# Editing a nanobody against a head decoration protein

A glutamate on one strand of the target reaches into the binder, where arginines and a tyrosine surround its charge. The target is a head decoration protein from Gammaproteobacteria, possibly a single domain of it, and the binder is a nanobody of 113 residues. All structures and binding effects described here are computed, not measured.

Target sequence: MPVMTEPVHAGEFIVSEGNNSISRELVELAADLTLLPGTILGKNTSTDVYGPLDPAADTGLQMAAGVLWDHVTTDATGGEGVIIARLAEVDQELLVWPEGITDEQKTTAVSELTSLDIILRTGEQG

Starting nanobody: DVQLQASGGGSVQAGGSLRLSCVASQNISSFDPMGWYRQVPGSQRERVALILDDQTRYAGSVEGRFTISRDNAKNSIYLQMNNLKPEDSAVYYCRAHSGRDYWGQGTQVTVSS

A model of the two together, with the target as the first chain:
């Protein structure tokens, strides 16, 4: 049974972001999710619906496309969420990765986030 | 924790306008997102409009007629409803998300032909 915790608040993973909410995007989220702030997300390229990064997918969800801003729960019809989509620095230690991701897959996802100008930091930002 | 109070509903004839207001009990700048939903008895609640700072989304049935706006200094969001139609009649609810969903108690909009 997974341990449900509430220590991570909305945006705690953000070190810095662009002005005037340029970094944040309203998106549609897949059905039946319960996700934490800092979750790495991919986007289904056929539907434009976001969901947890899935390195084994071939729908587009295998490519990192953003980082979830706040806790979200979606029902069977899906829901709405806010992501960090661009122009931000994030604390890499506060990101939530898919279970079983390999170091190589994580490196690929970091490169994909970097291409969106989402820069992972080690938490030494003062 | 968060309390939302929606107001501004009422009865109007088709073609008329109403402005709904939703006041939150705390600073709304950290909510993601806020919005308006509506429900006719016996139907599912439907999304009408969402706002995140200056980003907005609308249901297709209201696009061009409704405008959502936000005033962080007043901890409020608004829904300007123009060119109202009988099918817009519903109870309108505001929603704010911060860790979980918070819902207002609703305000009735009735559009007569």

Numbering is sequential along each chain and follows no antibody scheme. The glutamate is target E80, which forms salt bridges with binder R47 and R95 and a hydrogen bond with binder Y37. Nearby, target L26 and V82 offer a hydrophobic patch, with loops on one side carrying target N20, S21, W69, D70 and H71. Each trial edits the best design so far and is compared with it.

## Trial 1: L52A

Problem. What happens when this CDR2 leucine is trimmed to alanine?

Solution. Affinity is expected to fall sharply. Binder L52 rests against target R24, L26 and V82, and the alanine variant cannot be placed reliably on the target. A lone methyl group probably leaves too much of this patch uncovered.

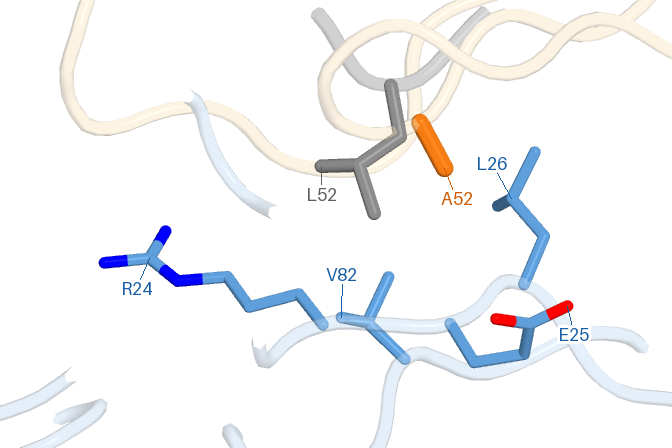
L52A overlaid on the earlier pose, with the old side chain in gray, the new one in orange and target R24, E25, L26 and V82 in blue. These views use one predicted model apiece and draw its polar contacts as dashes; the text counts only contacts that most of the models share.

## Trial 2: R57K

Problem. Does it matter whether arginine or lysine supplies this positive charge in CDR2?

Solution. Lysine is expected to enhance affinity. Binder R57 lies against target L26, hydrogen-bonds to its backbone and forms a salt bridge with target E28. K57 keeps only the side-on contact with L26, so the contacts do not explain the gain. R57K is carried forward.

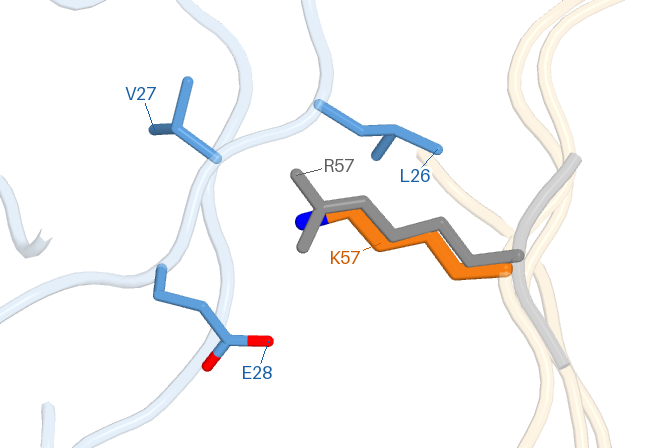
R57K with target L26, V27 and E28.

## Trial 3: S98T

Problem. What does an extra methyl group do on this CDR3 serine?

Solution. It is expected to reduce affinity greatly. Binder S98 only grazes target D70, yet with threonine the model finds no convincing complex. Serine may matter for the shape of the loop, since both of its neighbours bond to the target.

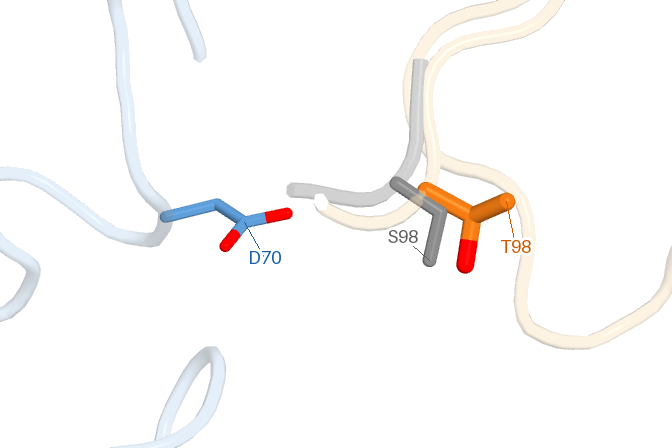
S98T with target D70.

## Trial 4: D32I

Problem. How does the design fare when isoleucine replaces this CDR1 aspartate?

Solution. A large reduction in affinity is expected. Binder D32 sits close to target D70, where the negative charges should repel. Isoleucine removes that repulsion, but the binding position becomes uncertain. A branched, oily side chain may be a poor neighbour for a carboxylate.

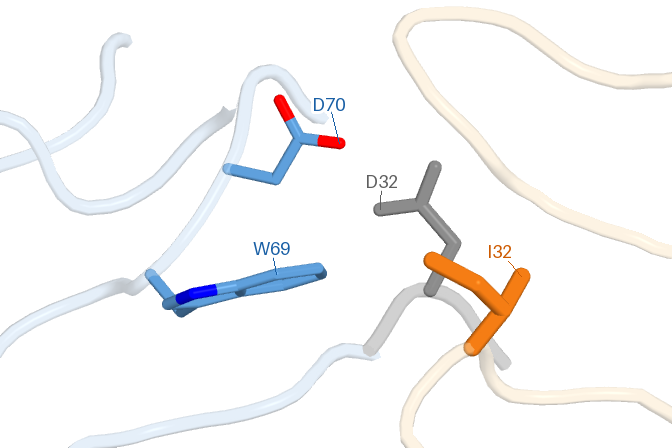
D32I with target W69 and D70.

## Trial 5: S98N

Problem. What if the CDR3 serine becomes asparagine, which is polar and unbranched at its first carbon?

Solution. This edit, too, is expected to reduce affinity greatly. The faint contact of binder S98 with target D70 gives way to an unsettled complex. Threonine and asparagine are both larger than serine, which suggests that the loop has little room here.

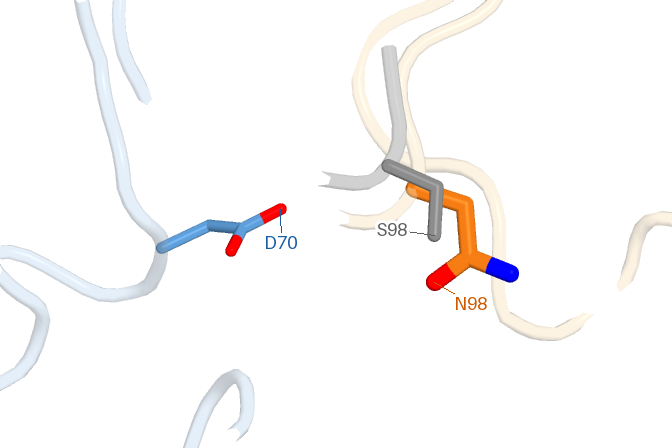
S98N overlaid on the earlier pose, with target D70.

## Trial 6: F31T

Problem. What follows from exchanging this CDR1 phenylalanine for threonine?

Solution. Expected affinity drops steeply. The ring of binder F31 leans on target R24, and the threonine variant has no dependable placement. Arginine offers a long chain and a flat charged end, both good partners for a ring, and threonine probably covers too little of them.

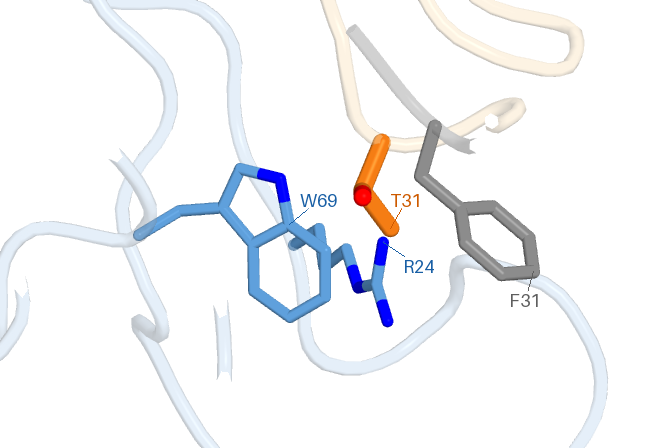
F31T overlaid on the earlier pose, with target R24 and W69.

## Trial 7: G99L

Problem. What is the effect of giving this CDR3 glycine a leucine side chain?

Solution. Leucine is expected to reduce affinity by a wide margin. Binder G99 hydrogen-bonds to target D70 through its backbone, whereas the variant yields no trustworthy complex. A forked hydrophobic group may fit badly in these polar surroundings, though that need not hold for every side chain.

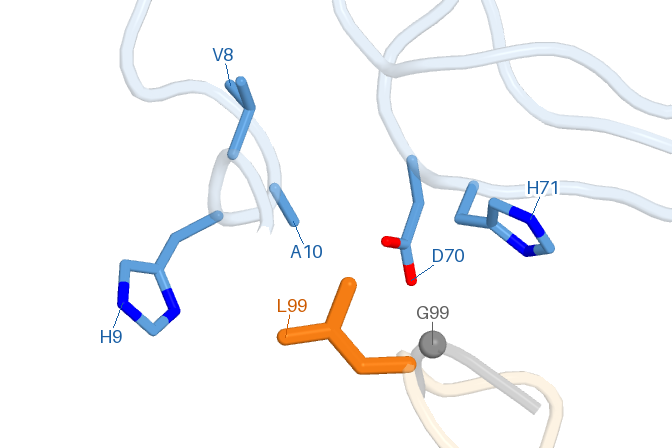
G99L overlaid on the earlier pose, with target V8, H9, A10, D70 and H71.

## Trial 8: P33D

Problem. What happens when this rigid CDR1 proline becomes a charged aspartate?

Solution. Affinity is expected to stay about the same. In the best design so far, binder P33 touches target V82, while D33 touches both L26 and V82. Binder D32 also comes against target D70, and binder D53 loses its close fit with target S21. Proline appears dispensable, but a charge is probably of little use on a hydrophobic patch. P33 stays.

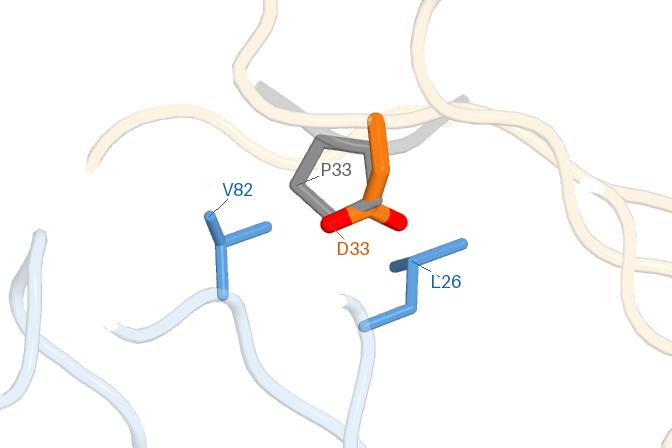
P33D with target L26 and V82.

## Trial 9: F31N

Problem. How does a small amide compare with the phenylalanine ring in CDR1?

Solution. Asparagine is expected to reduce affinity. Like F31, binder N31 lies against target R24, and it adds contact with target S21, a hydrogen bond to the target N20 backbone and another from its own backbone to R24.

The whole binder shifts, however. Binder P33, L50 and K57 gain contact with target W69, L26 and V27 respectively, while binder H97 and G99 lose their hydrogen bonds to target H71 and D70. The local gains seem not to repay the loosening of CDR3.

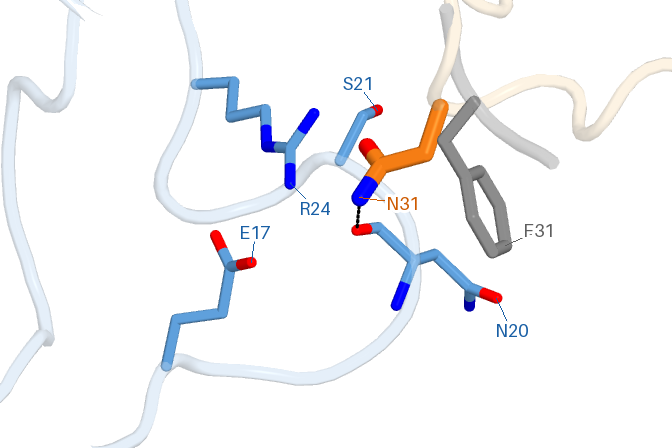
F31N with target E17, N20, S21 and R24, the old binder overlaid on the new pose.

## Trial 10: F31Y

Problem. What if the same position keeps its ring and gains a hydroxyl?

Solution. A reduction in affinity is expected. Tyrosine could in principle lean on target R24 as binder F31 does, but the model does not settle on a binding position. Being aromatic is apparently not enough, and the fit may depend on the exact size and nonpolar tip of phenylalanine.

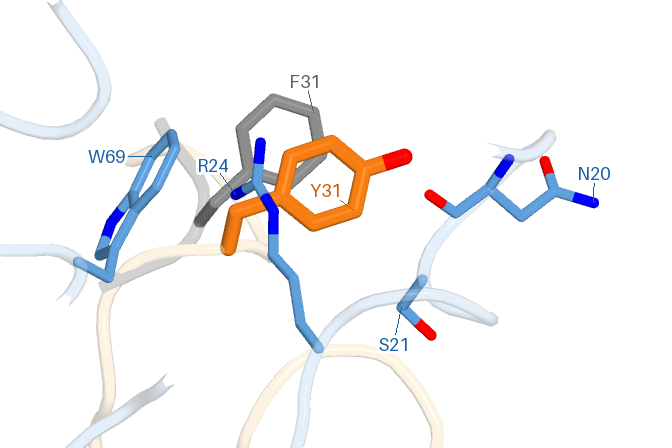
F31Y overlaid on the earlier pose, with target N20, S21, R24 and W69.

## Trial 11: S30W

Problem. What does a large tryptophan do in place of this CDR1 serine?

Solution. It is expected to reduce affinity. Binder S30 just brushes target W69, and although neighbouring tryptophans can stack, no reliable complex emerges. So faint an original contact leaves the cause unclear.

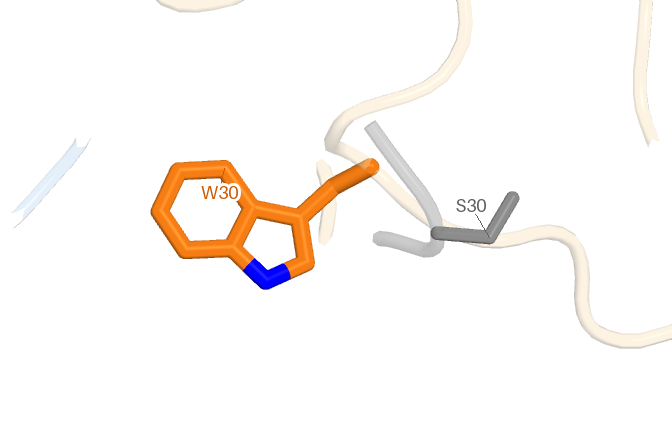
S30W overlaid on the earlier pose, with no target residue near enough to be drawn.

## Trial 12: D53N

Problem. How does the design respond when this CDR2 aspartate becomes its neutral amide?

Solution. Much lower affinity is expected. Binder D53 nestles against target S21 and hydrogen-bonds to it, while the asparagine variant cannot be positioned with confidence. A carboxylate accepts hydrogen bonds more strongly than an amide, which may explain why a matching shape is not enough.

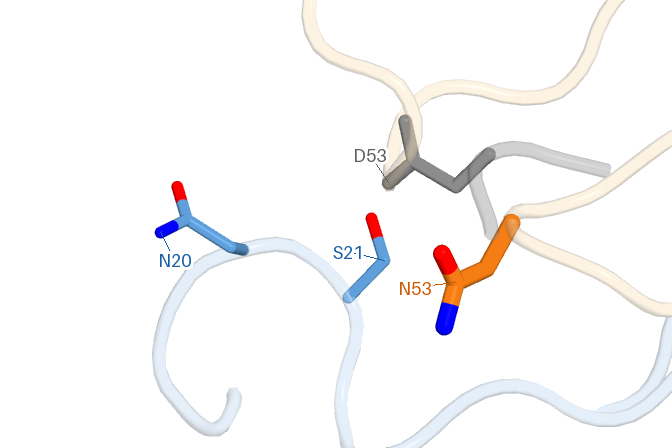
D53N with target N20 and S21.

## Trial 13: D32S

Problem. What comes of replacing the CDR1 aspartate with serine?

Solution. This edit is expected to enhance affinity. Where binder D32 holds a negative charge near target D70, S32 is neutral and settles against target W69. Binder L50 gains contact with target L26, although binder D53 fits less closely against target S21.

Relief of repulsion probably helps, but isoleucine also removes the charge, so serine's small size and polarity seem to matter too. D32S joins R57K in the best design so far.

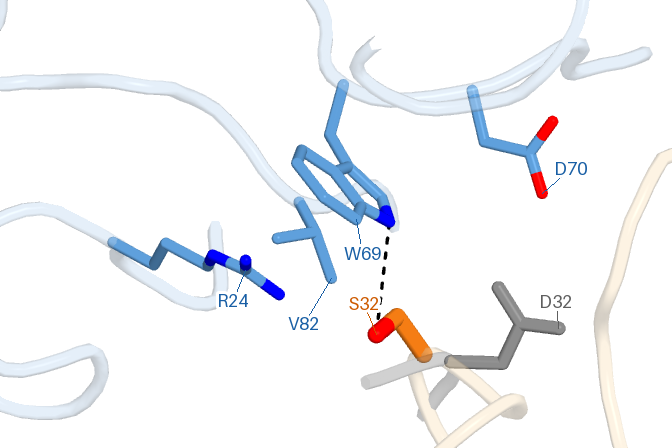
D32S with target R24, W69, D70 and V82.

## Trial 14: G99L

Problem. How does leucine at this CDR3 position fare with S32 in place?

Solution. Once again, it is expected to reduce affinity greatly. Binder G99 still makes its backbone hydrogen bond to target D70, and the leucine variant still has no credible placement. Removing the nearby charge of binder D32 does not make leucine acceptable.

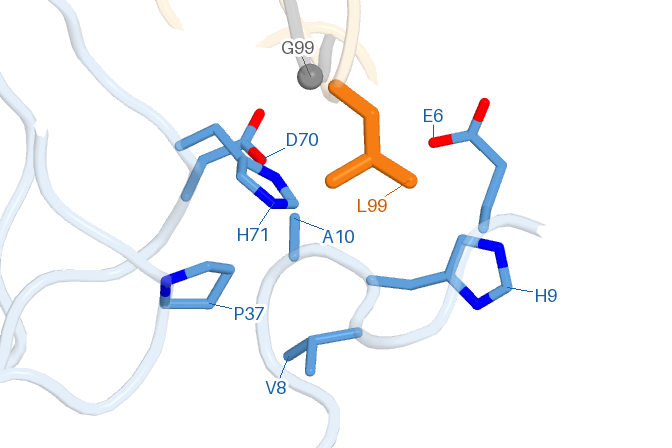
G99L overlaid on the earlier pose, with nearby target residues including V8, H9, D70 and H71.

## Trial 15: H97N

Problem. What happens when asparagine stands in for this CDR3 histidine?

Solution. Expected affinity falls a long way. Binder H97 lies against target D70 and hydrogen-bonds to the backbone of target H71, and with asparagine the complex becomes uncertain. An amide can imitate some of histidine's hydrogen bonding, but it probably lacks the ring's reach and surface.

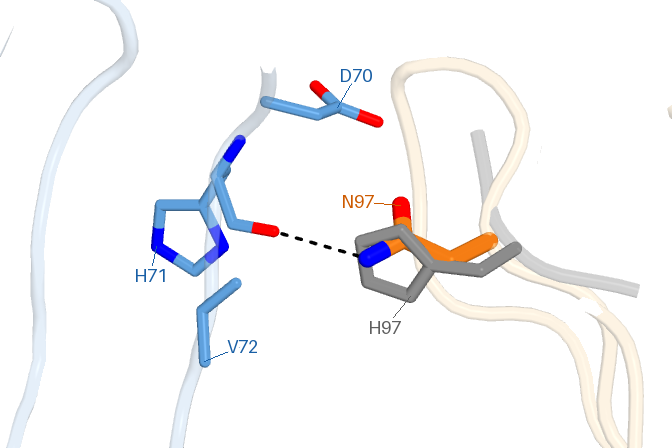
H97N with target D70, H71 and V72.

## Trial 16: L52V

Problem. What is the result of shortening the CDR2 leucine to valine?

Solution. Valine is expected to reduce affinity sharply. Binder L52 touches target L26 and V82 in the best design so far, and so does V52, so the contacts alone do not explain the loss. Together with the alanine result, it suggests that shorter side chains fill this space less snugly.

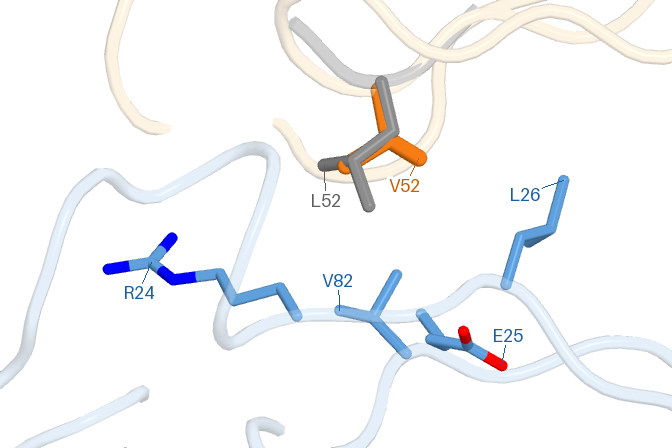
L52V with target R24, E25, L26 and V82.

## Trial 17: P33F

Problem. What does phenylalanine do in place of the CDR1 proline?

Solution. It is expected to enhance affinity greatly. At this stage binder P33 touches only target L26, whereas F33 spreads across L26, E80 and V82. Binder S32 also gains a hydrogen bond to target D70.

Aspartate here reaches L26 and V82 without benefit, so the gain probably comes from covering them with a broad nonpolar surface, perhaps helped by the new bond next door. P33F is carried forward with R57K and D32S.

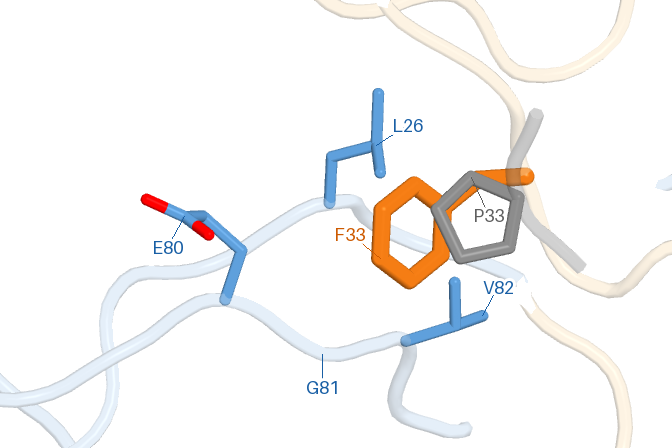
P33F with target L26, E80, G81 and V82.

## Trial 18: G99K

Problem. How does lysine compare with the CDR3 glycine?

Solution. Little change in affinity is expected. Binder K99 keeps glycine's backbone hydrogen bond to target D70 and adds contact with target H71. Glycine is therefore not essential in this design, and a flexible chain with a charged tip may suit the polar surroundings better than leucine does. With no clear gain, G99 stays.

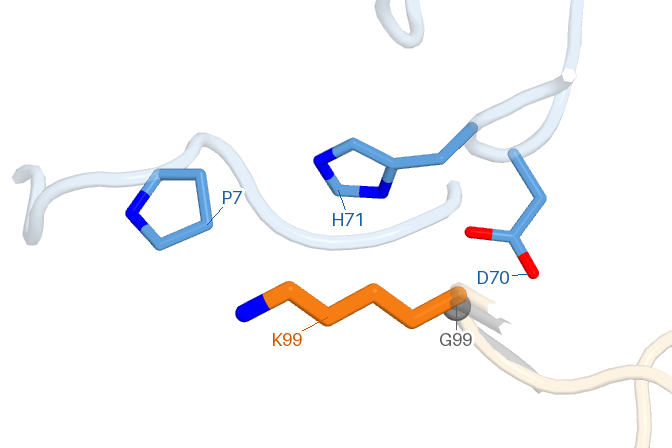
G99K with target P7, D70 and H71.

## Trial 19: L52R

Problem. What if the CDR2 leucine becomes a long, charged arginine?

Solution. A large reduction in affinity is expected. Binder L52 now rests on target R24, L26 and V82. R52 keeps R24 and V82 and hydrogen-bonds to the backbones of target N20 and R24, but it leaves L26.

Its neighbours suffer too: binder F33 loses target V82, and binder D53 and Q55 lose their hydrogen bonds to target S21 and the R24 backbone. Arginine seems to win its own bonds by disturbing the fit around it. L52 stays.

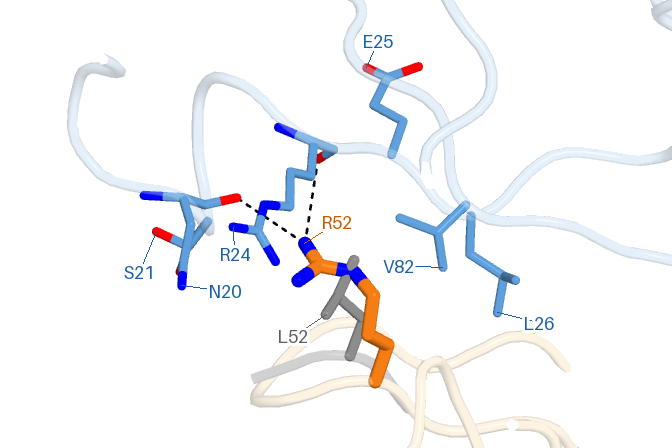
L52R with target N20, S21, R24, E25, L26 and V82.

## The resulting design

The best design overall carries D32S, P33F and R57K. It is expected to bind far more tightly than the starting nanobody, although the modelled interface is only moderately certain.

Final nanobody: DVQLQASGGGSVQAGGSLRLSCVASQNISSFSFMGWYRQVPGSQRERVALILDDQTKYAGSVEGRFTISRDNAKNSIYLQMNNLKPEDSAVYYCRAHSGRDYWGQGTQVTVSS

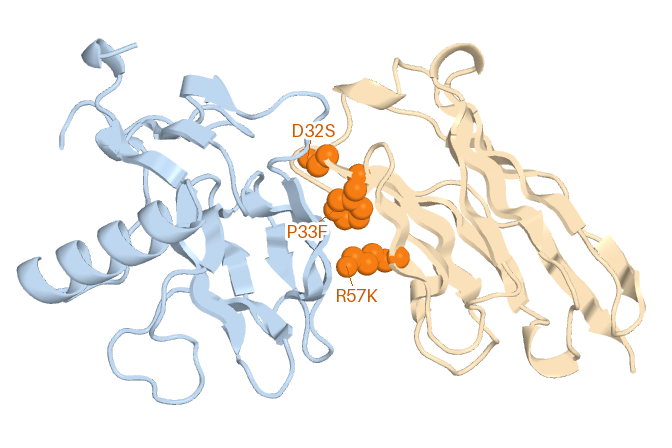
The final complex, with the target in pale blue, the binder in pale orange and the side chains changed by D32S, P33F and R57K as orange spheres.

## What this target wants from a binder

The predictions favor well-fitted nonpolar cover for target L26 and V82, with phenylalanine at binder position 33 and leucine at 52. Lysine at 57 is preferred to arginine beside target L26, and phenylalanine at 31 outperforms each replacement tried.

Around that patch, they favor particular polar partners: binder D53 for target S21, H97 for the target H71 backbone, and a small, neutral S32 for target D70. Binder position 99 bonds to D70 through its backbone and accepts glycine or lysine, while 98 does best as serine. Binder Y37, R47, L50 and R95 surround target E80, and binder Q55 bonds to the target R24 and L26 backbones, but these positions are untested.

The predictions argue against shortening or charging binder position 52, neutralizing 53, enlarging 98, and placing aspartate or isoleucine at 32, tryptophan at 30 or leucine at 99. They also count against new hydrogen bonds that come at the cost of the surrounding fit.